Researcher: How does a nanobody grip a largely helical surface where acidic side chains sit among greasy ones and the odd arginine? The target is a YecA family protein from Croceibacterium xixiisoli, possibly one domain of it.

Target sequence: MRIESDDSADLDFVLSALMTGAISLGEMRLWCDHAIAVLDDPPEWLLELADFDGPAAEAYTVVGFAPHGYNGSKAALAGIAVERGRVIDETFQSREAALEALRRHPDVAARFWTAFPFA

Starting nanobody, numbered sequentially along the chain: EVQLVESGGGLVQAGGSLGLSCSASGLTVGLYAMGWYRQAPGKQREFVARIIFTGVTRYADTVKGRFTISRDNAKNTVYLQMNSLKPEDTAVYYCSSDNGDDGRYWGQGTLVTVSS

Here is the predicted structure of the unmutated complex.
Amino acid sequence: MRIESDDSADLDFVLSALMTGAISLGEMRLWCDHAIAVLDDPPEWLLELADFDGPAAEAYTVVGFAPHGYNGSKAALAGIAVERGRVIDETFQSREAALEALRRHPDVAARFWTAFPFA
Amino acid sequence: EVQLVESGGGLVQAGGSLGLSCSASGLTVGLYAMGWYRQAPGKQREFVARIIFTGVTRYADTVKGRFTISRDNAKNTVYLQMNSLKPEDTAVYYCSSDNGDDGRYWGQGTLVTVSS
């Protein structure tokens, strides 16, 4: 699981899914519970994130570093949000463009359902 | 609508035991995460225990080894078994749920008083 400050692609994907609307806060917290269960020494910020109940952007403050390494389509994640009946920020792309991005990026969908099988 | 109803609170002597129950309606206990929090007078609400759909549990350090969270999916109920109780455990205990929404659901609470 890639959640370290120097190797954070999995965390970057999870927070990107939160910020695009593809997952809820509850689903982010459930991902954290699974991560805590599989890690030998879960970092303190992960324990705090598992109980986080604020605006999605403030999740980055809880983490305390800038996650990186997810370079896939964020528009495709917004497309997943649209398919799930969730609200997206349309200043970045329309709902139709988000769905089109998702159709072009089946790898994002596969990664999403691997990370959030409970969604 | 989601409803969480706690029961089993009361007065108990230090060193004693008490079992709490949380009956849920409008959600399925086994699908997401259920938890217990507590709030003592004049203090912030604090995490006690959590159980997720896989059955994995997590506890606050202050209760590890003394408290056990469990669930009965057939009864749609979550439990908190509290052993070796201390006066510091005196609080209103709340059941909580993350039912996949952006929000959290809370019960009304049940009072536990541990006398010395």

Modeller: All structures and binding outcomes here are computed, and none has been measured. Initially, the binder's Arg50 and Arg58 pair with target Asp33, while its Ile52 and Phe53 cover a patch including target Leu30, His34 and Phe118. Binder Tyr37 and Arg104 engage target Asp51, and CDR3 lies along target Ser24 to Gly26. Each mutant is compared with the working design, the best so far.

Researcher: Is R50F with R58I worth pursuing?

Modeller: No, it is predicted to bind far worse. No reliable pose emerges. Both salt bridges to target Asp33 are removed, plausibly leaving its charge facing hydrophobic side chains.

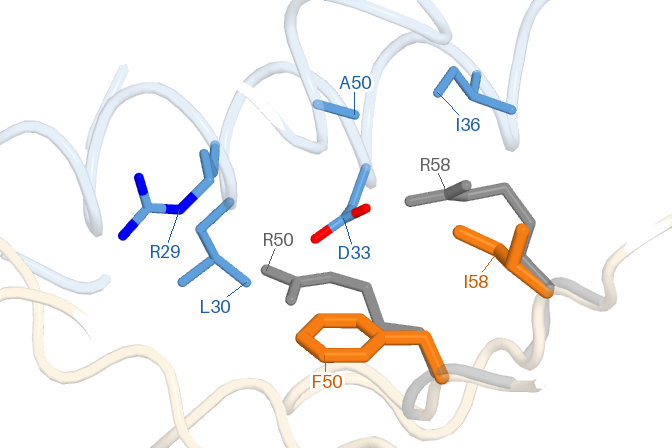
R50F and R58I laid onto the earlier pose near target Asp33 and Ile36, with old side chains gray, new ones orange and target residues blue. The close-ups each come from a single predicted structure, whose polar contacts are dashed; the text goes by what most predictions agree on, which may be fewer bonds.

Researcher: How do A33P and R50Y affect the favourability of binding?

Modeller: It falls sharply in the prediction, with no dependable pose. Tyrosine cannot replace arginine's charge beside target Asp33, and proline may distort CDR1, where alanine only grazes the target.

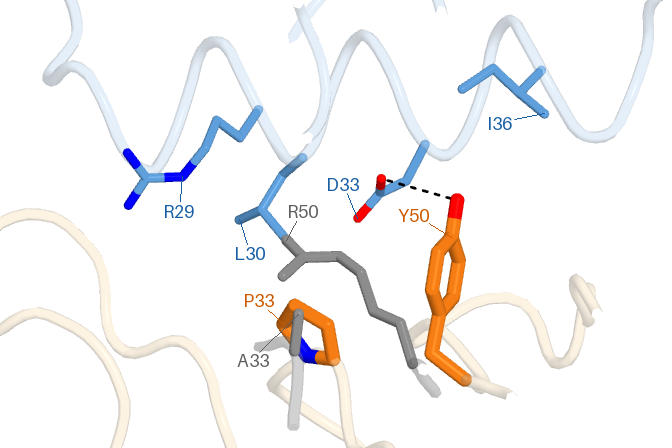
A33P and R50Y near target Arg29, Leu30 and Asp33.

Researcher: Would A33F with F53Q outcompete the working design?

Modeller: No, it is expected to lose heavily, and its placement is uncertain. Phenylalanine may crowd the small CDR1 site, while glutamine removes the CDR2 ring lying against target His34 and Phe118.

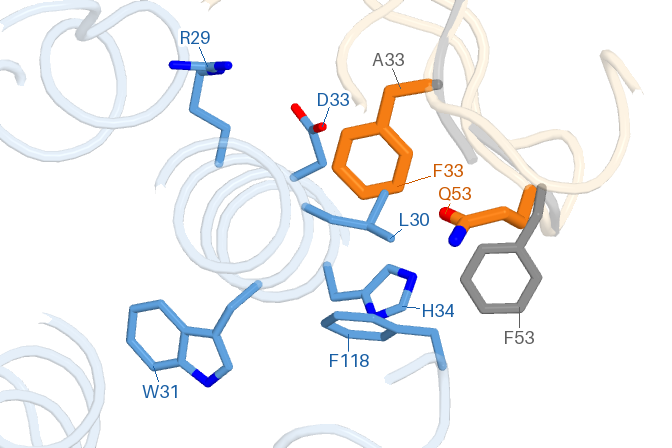
A33F and F53Q laid onto the earlier pose near target Leu30, His34 and Phe118.

Researcher: Is I52H with D102L worth taking further?

Modeller: No, predicted binding is far weaker, without a trustworthy pose. Histidine puts a polar ring where isoleucine meets target Leu30, Asp33 and His34. Leucine cannot reproduce binder Asp102's salt bridge to target Arg86 or its hydrogen bond to the target's Leu25 backbone.

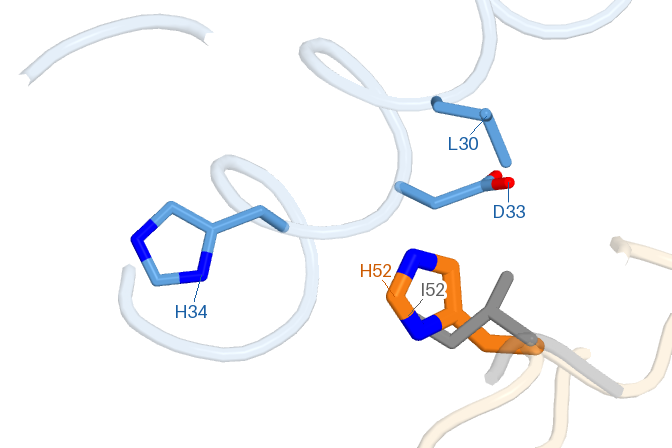
I52H beside target Leu30, Asp33 and His34.

Researcher: What do L31P and G103E do to binding?

Modeller: It becomes more favourable in the model, so both enter the working design. The contacts don't explain why: neither new residue steadily touches the target, and binder Phe53 loses target His34. Both replacements restrict the backbone, which might steady the loops.

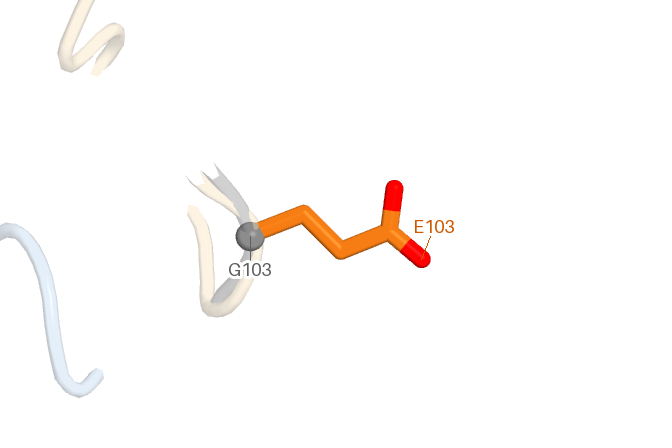
G103E, with no target residue close enough to draw.

Researcher: Would Y32N with R104K beat that design?

Modeller: No, it is predicted to lose badly. Asparagine gives up tyrosine's contact with target Leu30 and its hydrogen bond to the target's Phe118 backbone. Lysine keeps the salt bridge to target Asp51 but loses the one to target Asp53, perhaps because it lacks arginine's broad charged tip.

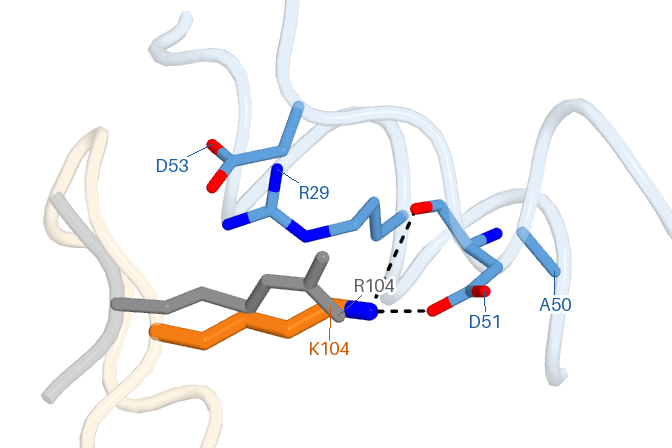
R104K near target Arg29, Asp51 and Asp53.

Researcher: Are Y32F and F53Y worth pursuing?

Modeller: Yes, the mutant is predicted to bind better and becomes the working design. Binder Phe32 gives up the backbone hydrogen bond but nestles against target Glu27, Leu30 and Phe118. Binder Tyr53 keeps the old ring's contacts and adds a hydrogen bond to target His34. Each hydroxyl change may suit its surroundings, though neither is tested alone.

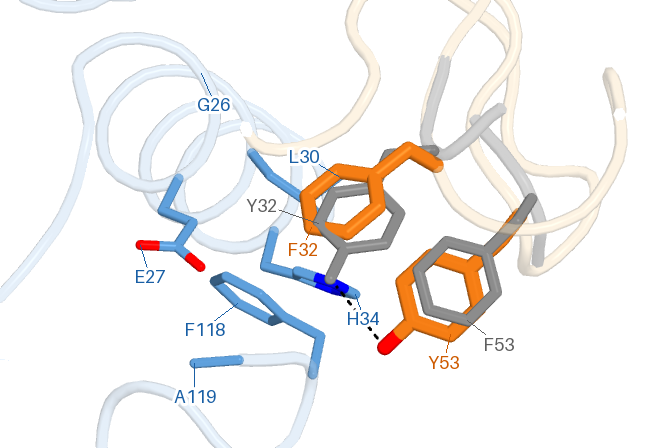
Y32F and F53Y among target Glu27, Leu30, His34 and Phe118.

Researcher: How is binding affected by V29I, G30S and N99G?

Modeller: Its computed favourability drops steeply. None of these positions holds a steady target contact before or after. Binder Phe32 loses target Glu27, hinting at altered loop shape, but the cause is unclear.

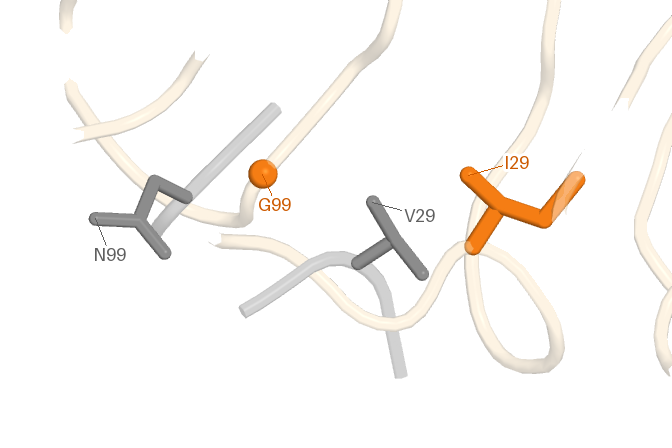
V29I and N99G, with no target residue close enough to draw.

Researcher: Would Y53M with R58W win the competition for the target?

Modeller: No, it is expected to fall far behind. Methionine keeps target Leu30 but loses His34 and Phe118. Tryptophan rests against target Asp33 and Ile36 without arginine's salt bridge, and binder Phe32 slips off target Glu27 and Leu30. Extra bulk apparently cannot repay these losses.

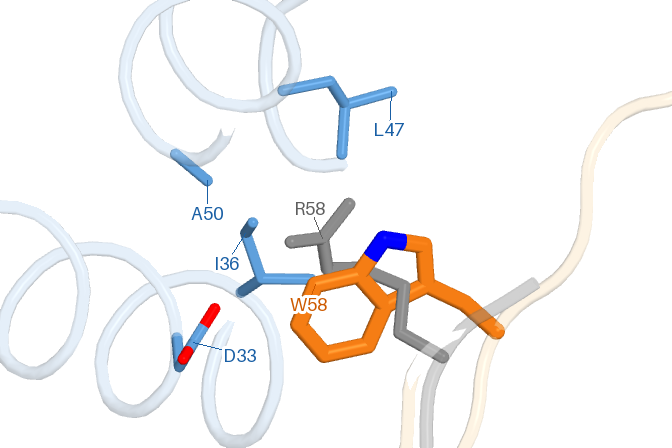
R58W near target Asp33, Ile36 and Leu47.

Researcher: Does G100P with D102Y merit pursuit?

Modeller: No, modelled binding is much worse, and the pose shifts. Proline keeps the backbone hydrogen bond to target Ser24 and gains contact with target Glu27. Tyrosine, however, loses aspartate's hold on target Ser24, Leu25 and Arg86, which seems the likelier cost.

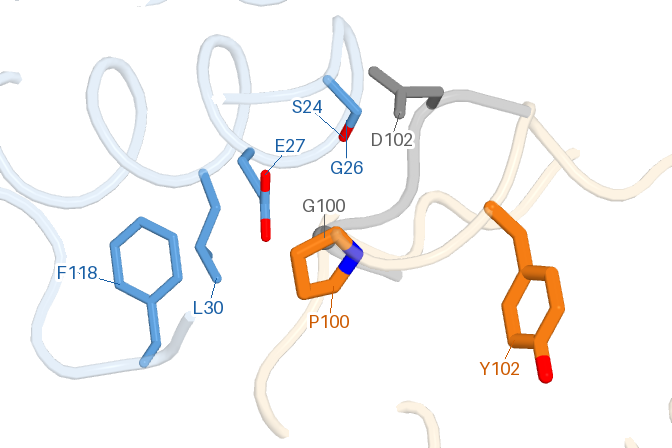
G100P and D102Y near target Ser24, Gly26 and Glu27, with the old binder laid onto the new pose.

Researcher: What happens to binding with R50V, D101F and D102N?

Modeller: It becomes far less favourable in the prediction, with no credible pose. Valine removes a charge partner for target Asp33, and asparagine removes one for target Arg86. Binder Asp101 bonds to target Gly26 through its backbone, so phenylalanine's effect is harder to judge.

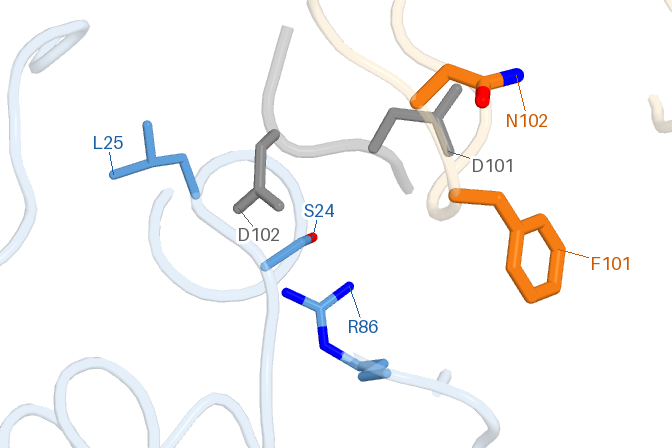
D101F and D102N laid onto the earlier pose near target Ser24, Leu25 and Arg86.

Researcher: Would V56I, N99G and G100L together outcompete the working design?

Modeller: Yes, in the model they plausibly would, and all three are carried forward. Binder Ile56 reaches target Ile36, where valine only brushed Ala37. Binder Leu100 lies against target Glu27 while keeping the backbone bond to Ser24, and binder Gly99 only skims the surface. The pose shifts, letting binder Arg50 engage target Ala50 and Asp51 and escape the like charge of target Arg29. Better packing and charge placement may both contribute.

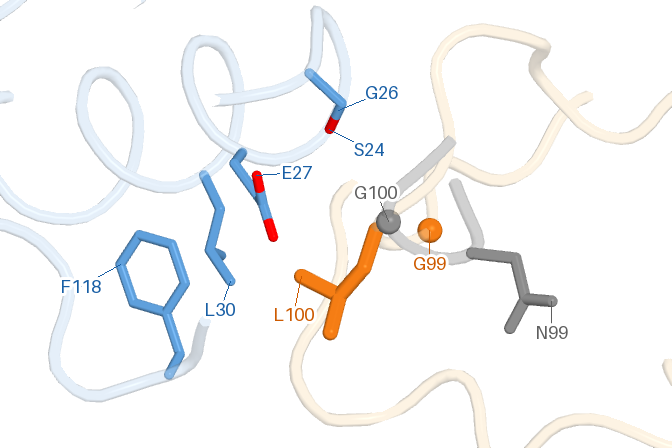
N99G and G100L near target Ser24, Gly26 and Glu27.

Researcher: Is the mutant with F32W, Y53G and L100G worth pursuing?

Modeller: No, it is predicted to bind worse. Tryptophan adds target Glu27 and Phe118 to phenylalanine's Leu30 contact. But the glycines give up tyrosine's packing against target Asp33, His34 and Ala37, and leucine's against Glu27. The pose moves, and binder Arg50 loses its close fit with target Ala50 and Asp51.

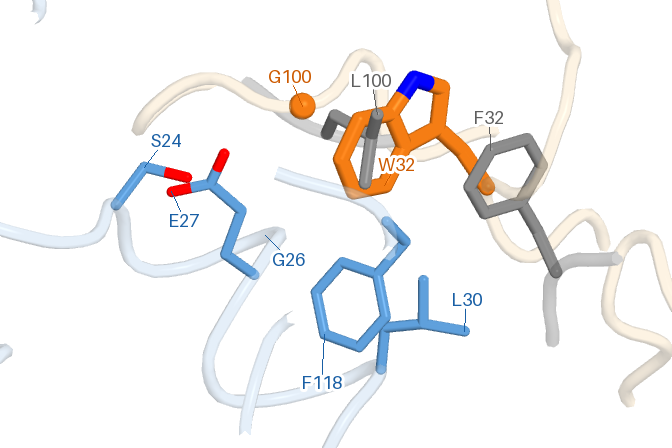
F32W and L100G near target Glu27, Leu30 and Phe118.

Researcher: How do P31I and L100G change the favourability of binding?

Modeller: It goes down greatly in the model. Isoleucine loses proline's faint touch on target Leu30, while glycine loses the Glu27 packing and the Ser24 hydrogen bond. Binder Arg50 again retreats from target Ala50 as the pose shifts. Both mutants containing L100G do this, suggesting that leucine helps set the pose.

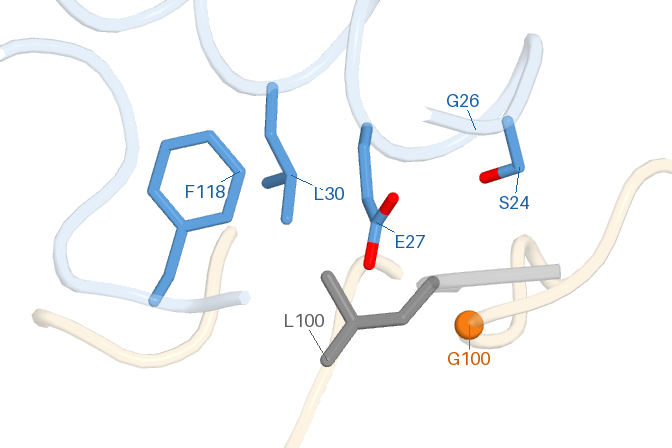
L100G near target Ser24, Gly26 and Glu27.

Researcher: Would D98K with G99S outdo the working design?

Modeller: No, it is expected to lose by a wide margin. Binder Asp98 sits near the like charge of target Asp33, and lysine instead bridges to target Asp33 and Asp51 and bonds to the Ala50 backbone. Yet binder Tyr37 loses Asp51, and binder Arg50 loses its Ala50 bond. Lysine may be displacing established partners, while serine makes only glancing contact.

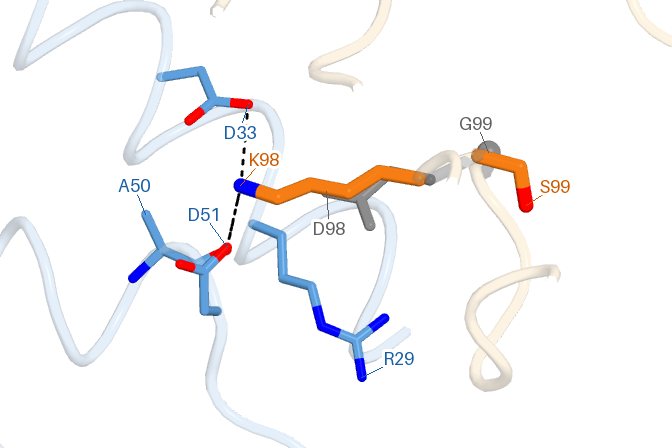
D98K and G99S near target Asp33, Ala50 and Asp51.

Researcher: Is F32Y with R50L worth following up?

Modeller: No, predicted binding is far poorer. Tyrosine only grazes target Leu30, which phenylalanine covers. Leucine touches target Asp33 and Ile36 but forfeits arginine's bridges to Asp33 and Asp51. In the shifted pose, binder Arg45 pairs with target Asp51 and binder Tyr37 lets go, apparently a poor exchange.

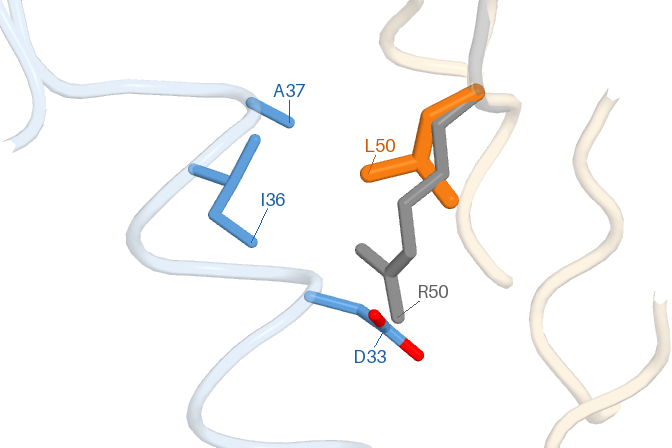
R50L near target Asp33, Ile36 and Ala37, with the old binder laid onto the new pose.

Researcher: What do A33Y, I52N and D102Q do to binding?

Modeller: Its predicted favourability plunges, and no convincing pose remains. Tyrosine may be too large beside target Asp33, asparagine replaces hydrophobic contact with target Ile36 and Ala37, and glutamine lacks the charge to pair with target Arg86. Any could be responsible.

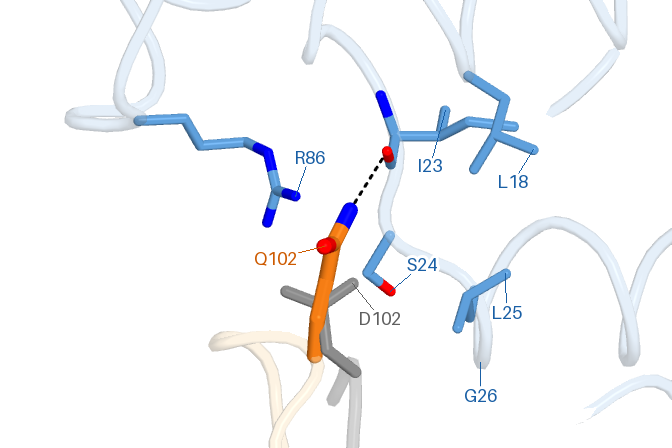
D102Q near target Ser24, Leu25 and Arg86.

Researcher: Would R50H, G99L and L100I outcompete the working design?

Modeller: No, the mutant is predicted to lose heavily, with its placement unresolved. Histidine is shorter than arginine and mostly neutral, so is unlikely to bridge target Asp33 and Asp51. The CDR3 replacements add bulk and branching near target Gly26 and Glu27, possibly straining the loop.

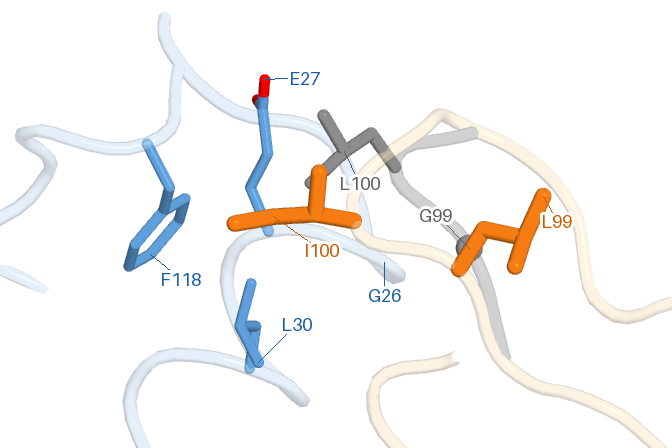
G99L and L100I laid onto the earlier pose near target Gly26, Glu27 and Leu30.

Researcher: Which design comes out best overall?

Modeller: The one carrying L31P, Y32F, F53Y, V56I, N99G, G100L and G103E. It is predicted to bind far better than the start, with a confidently modelled interface.

Final sequence: EVQLVESGGGLVQAGGSLGLSCSASGLTVGPFAMGWYRQAPGKQREFVARIIYTGITRYADTVKGRFTISRDNAKNTVYLQMNSLKPEDTAVYYCSSDGLDDERYWGQGTLVTVSS

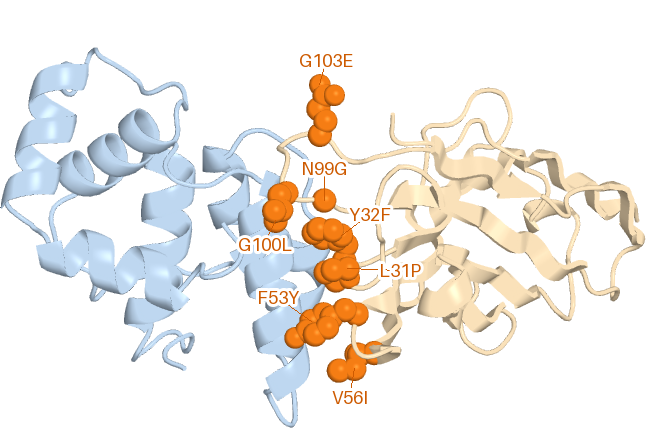
The final complex, with the target pale blue, the binder pale orange and side chains that differ from the start as orange spheres.

Researcher: What does this target want from a binder?

Modeller: The predictions favour well-placed charges bordered by hydrophobic packing. Binder Arg50 bridges target Asp33 and Asp51, with binder Tyr37 and Arg104 also holding Asp51, while binder Arg58 now reaches target Glu44. Binder Asp102 pairs with target Arg86, and the backbone at binder positions 100 and 101 bonds to target Ser24 and Gly26.

Around these, the models favour a binder with phenylalanine at 32 against target Leu30, tyrosine at 53 against target His34, isoleucines at 52 and 56 against target Ile36, and leucine at 100 against target Glu27. They disfavour mutants that neutralise binder Arg50, Arg58 or Asp102, enlarge binder Ala33, make position 52 polar, strip the ring from 53, or add a competing lysine at 98. Since replacements always come in groups, each single-position preference remains an inference.